# Mutating a minibinder against a Clostridium DUF3232 protein

A tyrosine stood at the end of one target helix, offering a ring to lean against and a hydroxyl for hydrogen bonding. Behind it ran a strip of valines, glycines and a methionine, leading back to a pair of arginines. This was the site on our target, a DUF3232 domain-containing protein from Clostridium.

Target sequence: MFREKINEFIRVISKTEDCECLDMMEELIDSAGDYLRRVNVLEVGIMVGKYSKEDNEYREYIEKLDKQRSNAHDNLISNVKIINRLCRINNLPPMYQGNEEDRVEVAEFAQKVVDELFSTRRL

Starting binder, 92 residues: DDESRDELVKLLFEALQMLDDNGDAKEVIEKYGDRLVDAAKDDDDIDPDSAKEFEDFLDDMEEDIDDPKDPSPSLRLLRELKAFTEKNLVKQ

The predicted pose of the binder on its target:
């Protein structure tokens, strides 16, 4: 379970007194949420653009949204690599077990992070 | 009506830009919620039942927006905007 991996990371890192490593876990979680938000904004923007009165009326807006999504994607990949390195240094299993260079797999991992940590608010 | 469609599209892009900038679903609903519902109700191509469902969603979300158990209200809003757009605006 992904939540259990996060809790073990926090437990182990807290003993090292390395606050920067704990901040990196928060940064990974934040970047996953940020990436998914921008993916969804772009997807809705593309759909709404098809409803617009004239073709390409909002093209520049959509291109800007796509650039923001791409930048967030790069940041997420960077954070995954950093957190996996921190796991290795501390003799923990990697947080992300797939291919860190596979942009699609890393994007799917972001969805799992959000689903596991933030999607179960209904109690 | 072309004016209602133009207004709805404009309002949707303004809301999306705000969500992209800071992810603040509460601010989006406060600033754009009623205007989005009005534009949807005025659009002759949108089923009144679908516009009512959209209104009900935004009302429910506004009541729950400050719930600390909801860690991602912006993603929840975006999913609904996607569903609304897909159902009512982009048709085959």
């Amino acid at each position: 379970m992904f939540r259990e991996k996060i809790n073990e990371f926090i437990r182990v890192i807290s003993k090292t007194e390395d606050c920067e490593c704990l901040d990196m876990m928060e940064e990974l979680i934040d970047s996953a949420g940020d990436y998914l938000r921008r993916v969804n904004v772009l997807e809705v923007g593309i759909m709404v653009g098809k409803y617009s009165k004239e073709d390409n009326e909002y093209r520049e807006y959509i291109e800007k949204l796509d650039k923001q999504r791409s930048n967030a994607h790069d940041n997420l990949i960077s954070n995954v690599k950093i957190i996996n390195r921190l796991c290795r240094i501390n003799n923990l299993p990697p947080m992300y077990q797939g291919n860190e260079e596979d942009r699609v797999e890393v994007a799917e991992f972001a969805q799992k992070v959000v689903d596991e940590l933030f999607s179960t608010r209904r109690l | 009506d072309d004016e209602s469609r133009d207004e709805l599209v404009k309002l949707l892009f303004e809301a999306l830009q705000m969500l992209d900038d800071n992810g603040d679903a509460k601010e989006v609903i406060e600033k754009y919620g009623d205007r989005l519902v009005d534009a949807a109700k005025d659009d002759d191509d949108i089923d009144p039942d679908s516009a009512k469902e959209f209104e009900d969603f935004l009302d429910d979300m506004e009541e729950d927006i400050d719930d600390p158990k909801d860690p991602s209200p912006s993603l929840r809003l975006l999913r609904e905007l996607k569903a609304f757009t897909e159902k009512n605006l982009v048709k085959q």

All structures and effects here came from computational prediction, not measurement. The binder faced that tyrosine, Tyr51, and the adjoining strip mainly with its first and fourth helices. Each step mutated the best design so far, called the parent, and was compared with it.

1. D20L gave a predicted gain. In the binder's first helix, Asp20 had formed a salt bridge with target Arg38 and backbone hydrogen bonds with Arg37 and Arg38. Leucine gave these up, along with a contact to target Leu65, but stayed against Arg38 and Val41. A nonpolar side chain may better suit the valine and the arginine's hydrocarbon stem. This design became the parent.

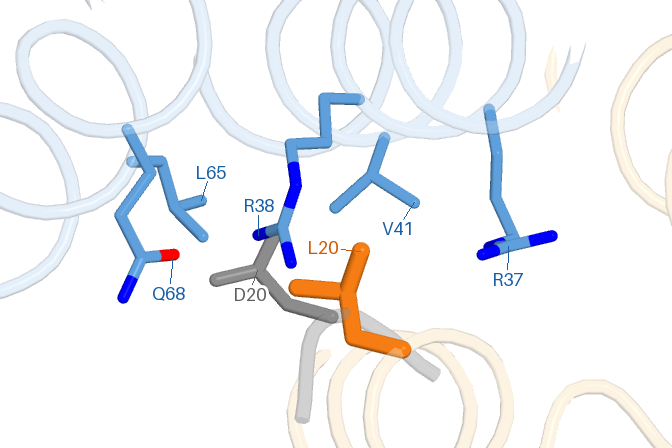
D20L near target Arg37, Arg38 and Val41, with the old side chain gray, the new one orange and target residues blue. In every panel, a dashed line is a polar contact in that particular model; the description keeps to bonds found in a majority of the models.

2. R5M/L12W, both in the first helix, brought a large predicted loss. Methionine stayed beside target Tyr51 but lost the arginine's hydrogen bond to its backbone, while tryptophan met target Val48 as leucine had. The missing bond or the bulky ring could have been responsible.

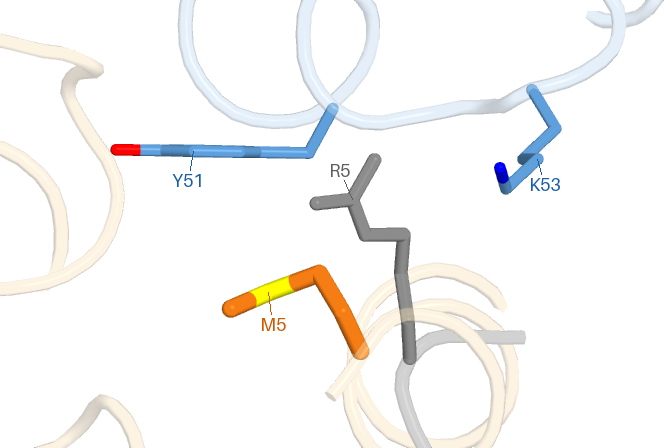
R5M beside target Tyr51 and Lys53.

3. L19M/D43E underperformed in silico. Binder Leu19 had only grazed target Arg37, whereas methionine made a backbone hydrogen bond to it and reached Val41. In a binder loop, however, the longer Glu43 dropped the hydrogen bond from Asp43 to target Tyr51, and binder Val9 also left that ring. Those losses may have outweighed the additions.

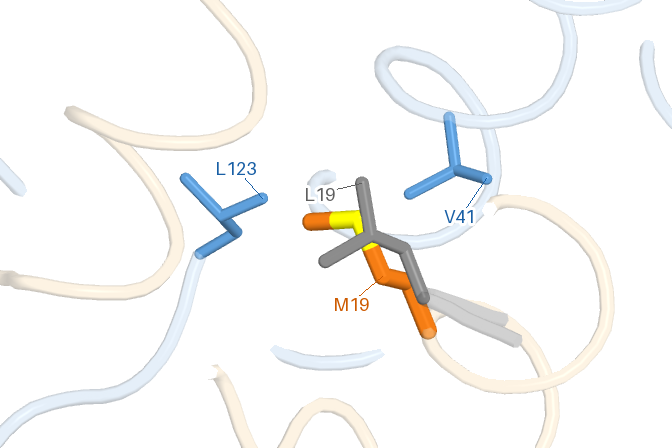
L19M with target Val41 and Leu123.

4. R5S/P71D was predicted to be neutral. Binder Ser5 hydrogen-bonded to target Tyr51, replacing the arginine's bond to its backbone. In the binder's fourth helix, Asp71 kept proline's contact with target Phe118 and added a hydrogen bond to the Ser119 backbone. With no net advantage, the parent stayed.

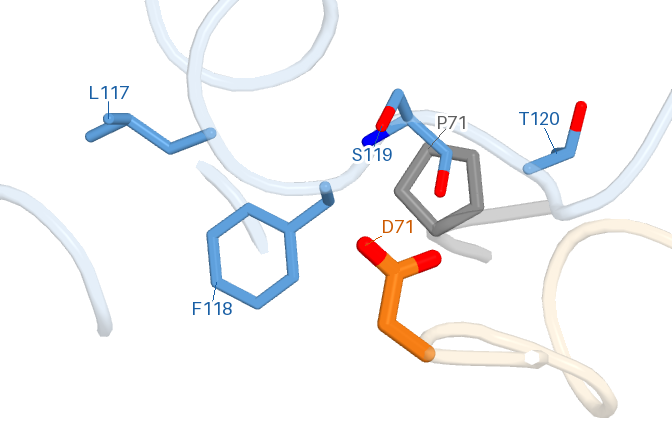
P71D alongside target Phe118 and Ser119.

5. L16W/L78E was predicted to be strongly deleterious. Binder Leu16 had rested against target Val41 and Val44, and binder Leu78 against target Arg37, Asn40 and Val41. The mutant could not be placed reliably, leaving no new contacts to interpret. Adding bulk and charge around the same valine plausibly spoiled the fit.

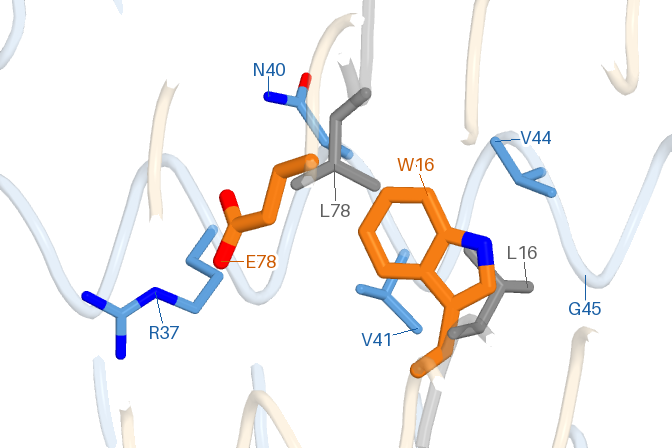
L16W/L78E with target Arg37, Asn40, Val41 and Val44.

6. K10R/F13L, in the first helix, produced a predicted loss. Binder position 10 hardly reached target Tyr58 with either side chain. Binder Phe13 had lain across target Gly45, Val48, Gly49, Tyr58 and Tyr61; leucine missed Gly49, and binder Arg5 lost its hold on target Tyr51. Glycines leave a shallow hollow on a helix, which a broad ring probably fills better.

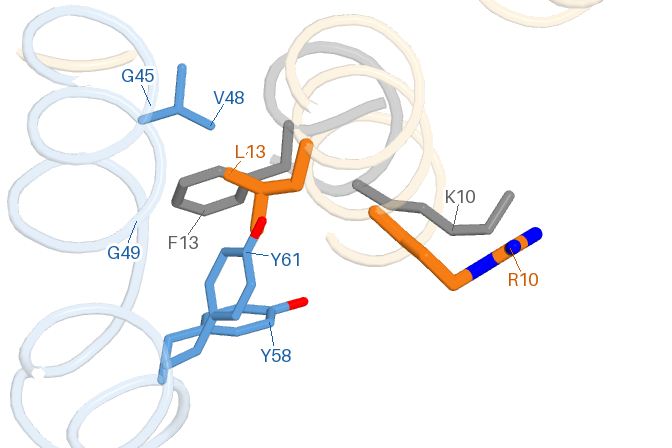
K10R/F13L with target Gly45, Val48, Gly49, Tyr58 and Tyr61.

7. L36I/I65A outperformed the parent in silico. Neither binder position, one in the second helix and one in a loop, touched the target steadily before or after. Elsewhere, binder Asp70 gained target Phe118 and binder Pro71 gained target Gly33 and Val114, while the hydrogen bond from binder Arg5 disappeared. The binder may have settled differently, though the contacts offered no direct explanation. Both mutations were carried forward.

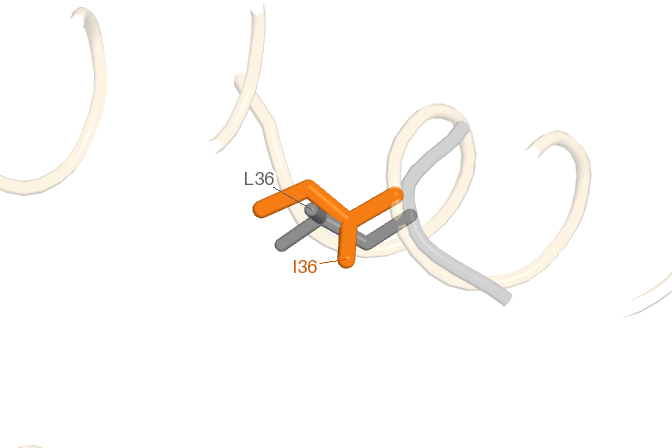
L36I in the binder, with no target residue close enough to draw.

8. D43V made essentially no predicted difference. Valine in this binder loop only brushed target Tyr51, where aspartate had made a hydrogen bond. That bond therefore looked dispensable, and its loss alone became a doubtful explanation for step 3.

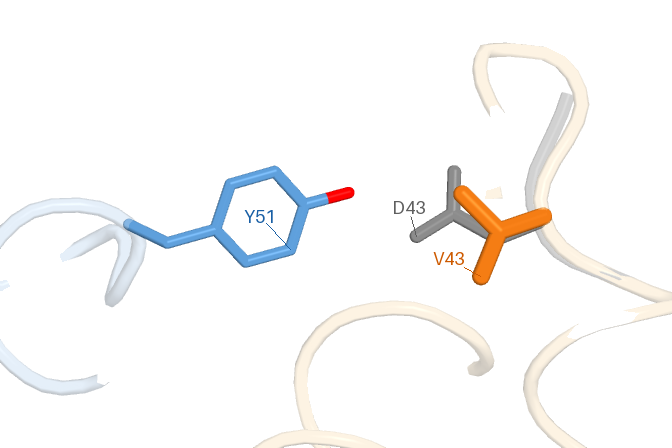
D43V next to target Tyr51.

9. K82G caused a large predicted loss. From the fourth helix, binder Lys82 had paired with target Glu43 and lain against Met47. Glycine lost the salt bridge and scarcely reached the surface, and the contacts gained in step 7 vanished. Glycine also tends to destabilize helices, which may have added to the cost.

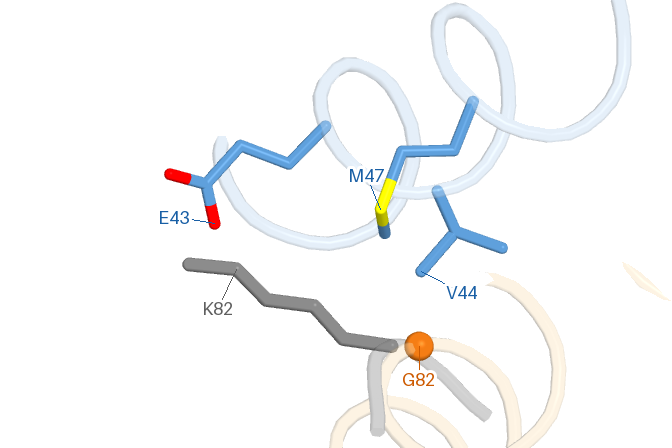
K82G opposite target Glu43, Val44 and Met47.

10. L12E/P71A underperformed badly in silico. Binder Glu12 still met target Val48, but set a charge against a nonpolar side chain. Binder Ala71 lost proline's contacts with target Gly33 and Val114 and kept only a faint one with Phe118. Either mutation could have accounted for the result.

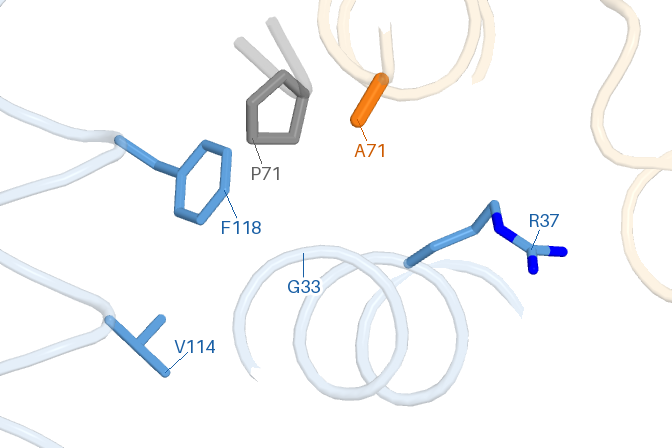
P71A with target Gly33, Val114 and Phe118.

11. K10R/S74T came out level with the parent in silico. Binder Arg10 remained at the fringe of target Tyr58. In the fourth helix, threonine's extra methyl group brought fuller contact with target Arg37 than serine had managed, but no evident benefit.

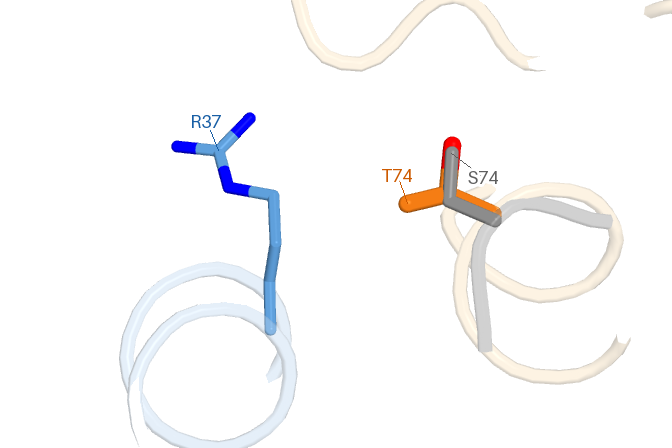
S74T beside target Arg37.

12. For V9I, the prediction was neutral. Isoleucine in the first helix occupied the same niche as valine, among target Val48, Tyr51, Ser52 and Tyr58, although binder Gln17 slipped off target Tyr61. The niche apparently accepted an extra carbon without rewarding it.

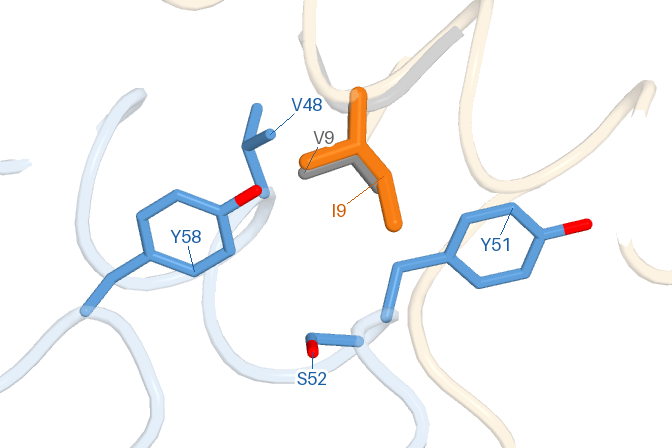
V9I among target Val48, Tyr51, Ser52 and Tyr58.

13. K10Q/E86M yielded neither a predicted gain nor a loss. Binder Gln10 stayed marginal to target Tyr58, and Met86 in the fourth helix leaned on target Met47 just as glutamate had. Neither original charge appeared essential.

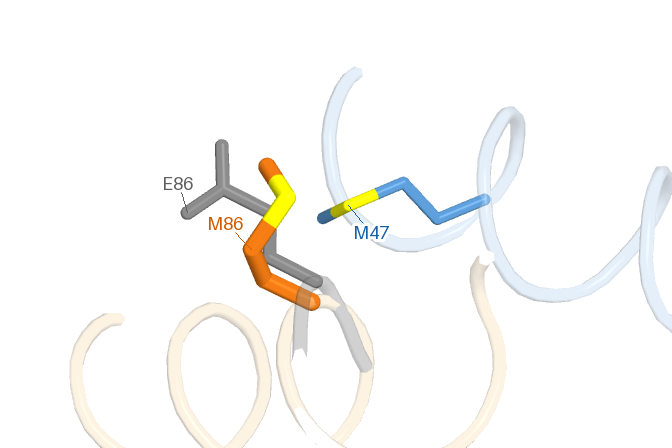
E86M next to target Met47.

14. L78D was predicted to be deleterious. Aspartate in the fourth helix kept contact with target Arg37 and hydrogen-bonded to Asn40, but abandoned Val41. The binder shifted, drawing its Val9 away from target Ser52 and Tyr58 and its Leu12 away from target Val48. As step 5 had suggested, a carboxylate seemed a poor substitute for leucine's nonpolar surface.

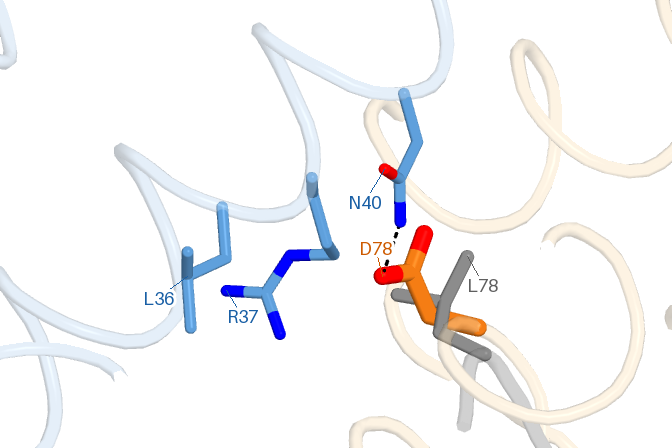
L78D near target Leu36, Arg37 and Asn40, with the old binder laid onto the new pose.

15. F13L, now alone, led to a large predicted loss. Leucine again failed to reach target Gly49. The binder also moved, and its Gln17, Asp43 and Asp70 lost their respective interactions with target Tyr61, Tyr51 and Phe118. This isolated the value of the phenylalanine, whose ring probably helped to seat the whole binder.

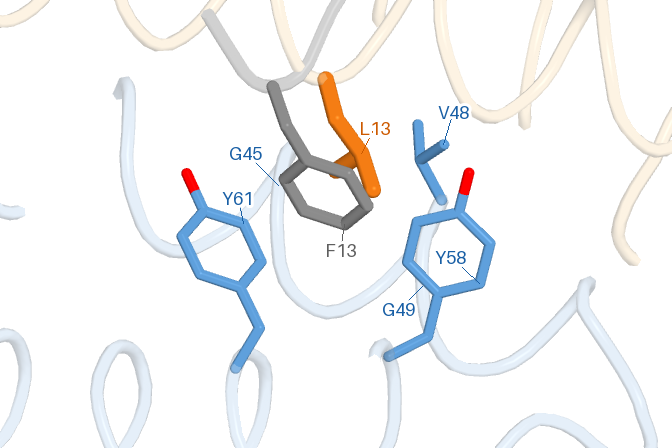
F13L with target Gly45, Val48, Gly49, Tyr58 and Tyr61.

16. L89M roughly matched the parent in silico. Near the end of the fourth helix, methionine preserved leucine's contact with target Tyr51 and extended to Val48, while binder Arg5 regained its hydrogen bond to the target backbone. The additions did not amount to an advantage, so leucine stayed.

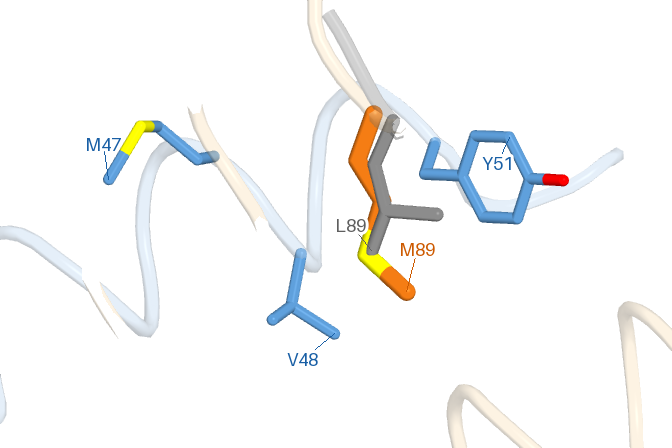
L89M near target Met47, Val48 and Tyr51.

17. With L78Y/R79Y came a large predicted loss. Binder Leu78 had sat among target Arg37, Asn40 and Val41, whereas its neighbor Arg79 had no steady partner on the target. No trustworthy arrangement emerged for the mutant complex. Tyrosine may have been too big for the leucine's place, but the second mutation could not be excluded as a cause.

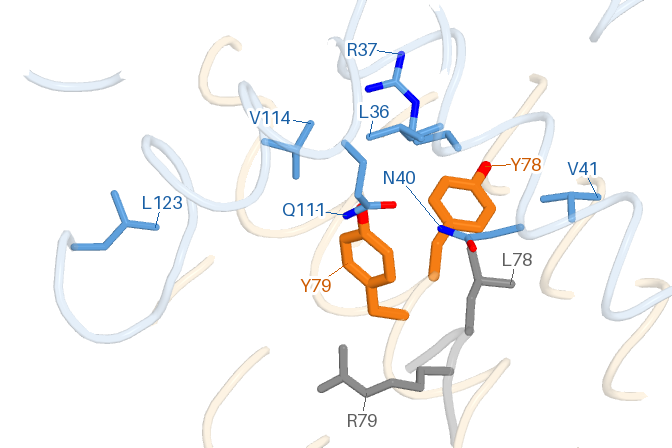
L78Y/R79Y with target Leu36, Arg37, Asn40, Val41 and Val114.

18. S72R was predicted to be neutral. Early in the fourth helix, serine had only skimmed target Val114 and Phe118. Arginine lay against both, but brought its positive charge close to target Arg122. Better packing and repulsion may have cancelled out.

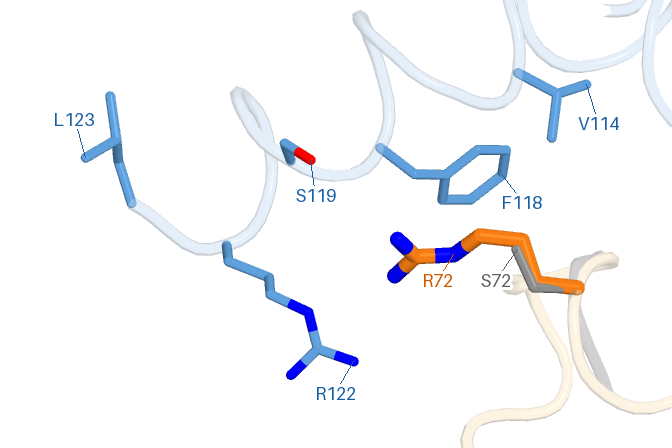
S72R among target Val114, Phe118 and Arg122.

19. L8K/K82R underperformed by a wide margin in silico. Binder Arg82 retained the salt bridge to target Glu43 and touched Val44 and Met47, while binder Lys8 lost leucine's faint contact with target Tyr51. Binder Phe13 and Gln17 lost packing against target Gly49 and Tyr61, respectively. Lysine may have unsettled the first helix, or arginine may have fitted differently; the contacts did not settle which.

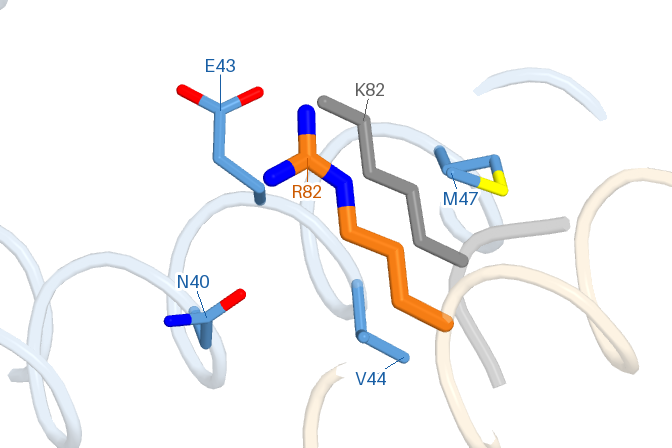
K82R opposite target Glu43, Val44 and Met47.

The best design was thus the parent established in step 7, carrying D20L/L36I/I65A. It far outperformed the starting binder in silico, and its interface was predicted with confidence.

Final sequence: DDESRDELVKLLFEALQMLLDNGDAKEVIEKYGDRIVDAAKDDDDIDPDSAKEFEDFLDDMEEDADDPKDPSPSLRLLRELKAFTEKNLVKQ

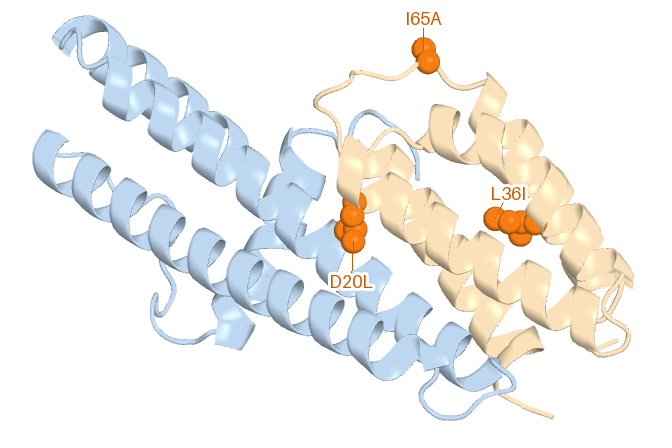
The final complex, with the target pale blue, the binder pale orange and the D20L/L36I/I65A side chains as orange spheres.

So what did this target want? The predictions favored a largely nonpolar face laid along its helix from Arg37 to Tyr51. On the binder's first helix, that meant an aromatic ring at position 13 over the target's glycines, and leucine rather than aspartate at 20, even at the cost of a salt bridge. On the fourth helix, it meant leucine at 78 against target Val41 and lysine at 82 opposite target Glu43.

The case for keeping binder Leu8, Leu12 and Leu16 was less direct, because each was mutated only in a pair. Likewise, binder Ile36 and Ala65, away from the interface, were favored only as a combination. Binder positions 9, 10, 72, 74, 86 and 89 tolerated the substitutions tried, with no predicted gain.

The predictions argued against shrinking binder Phe13, placing an acid at 78 or stripping the side chain from 82. More tentatively, they disfavored bulky rings at binder positions 12, 16 and 78, and charges at 8 and 12, where medium-sized nonpolar side chains remained the safer choice.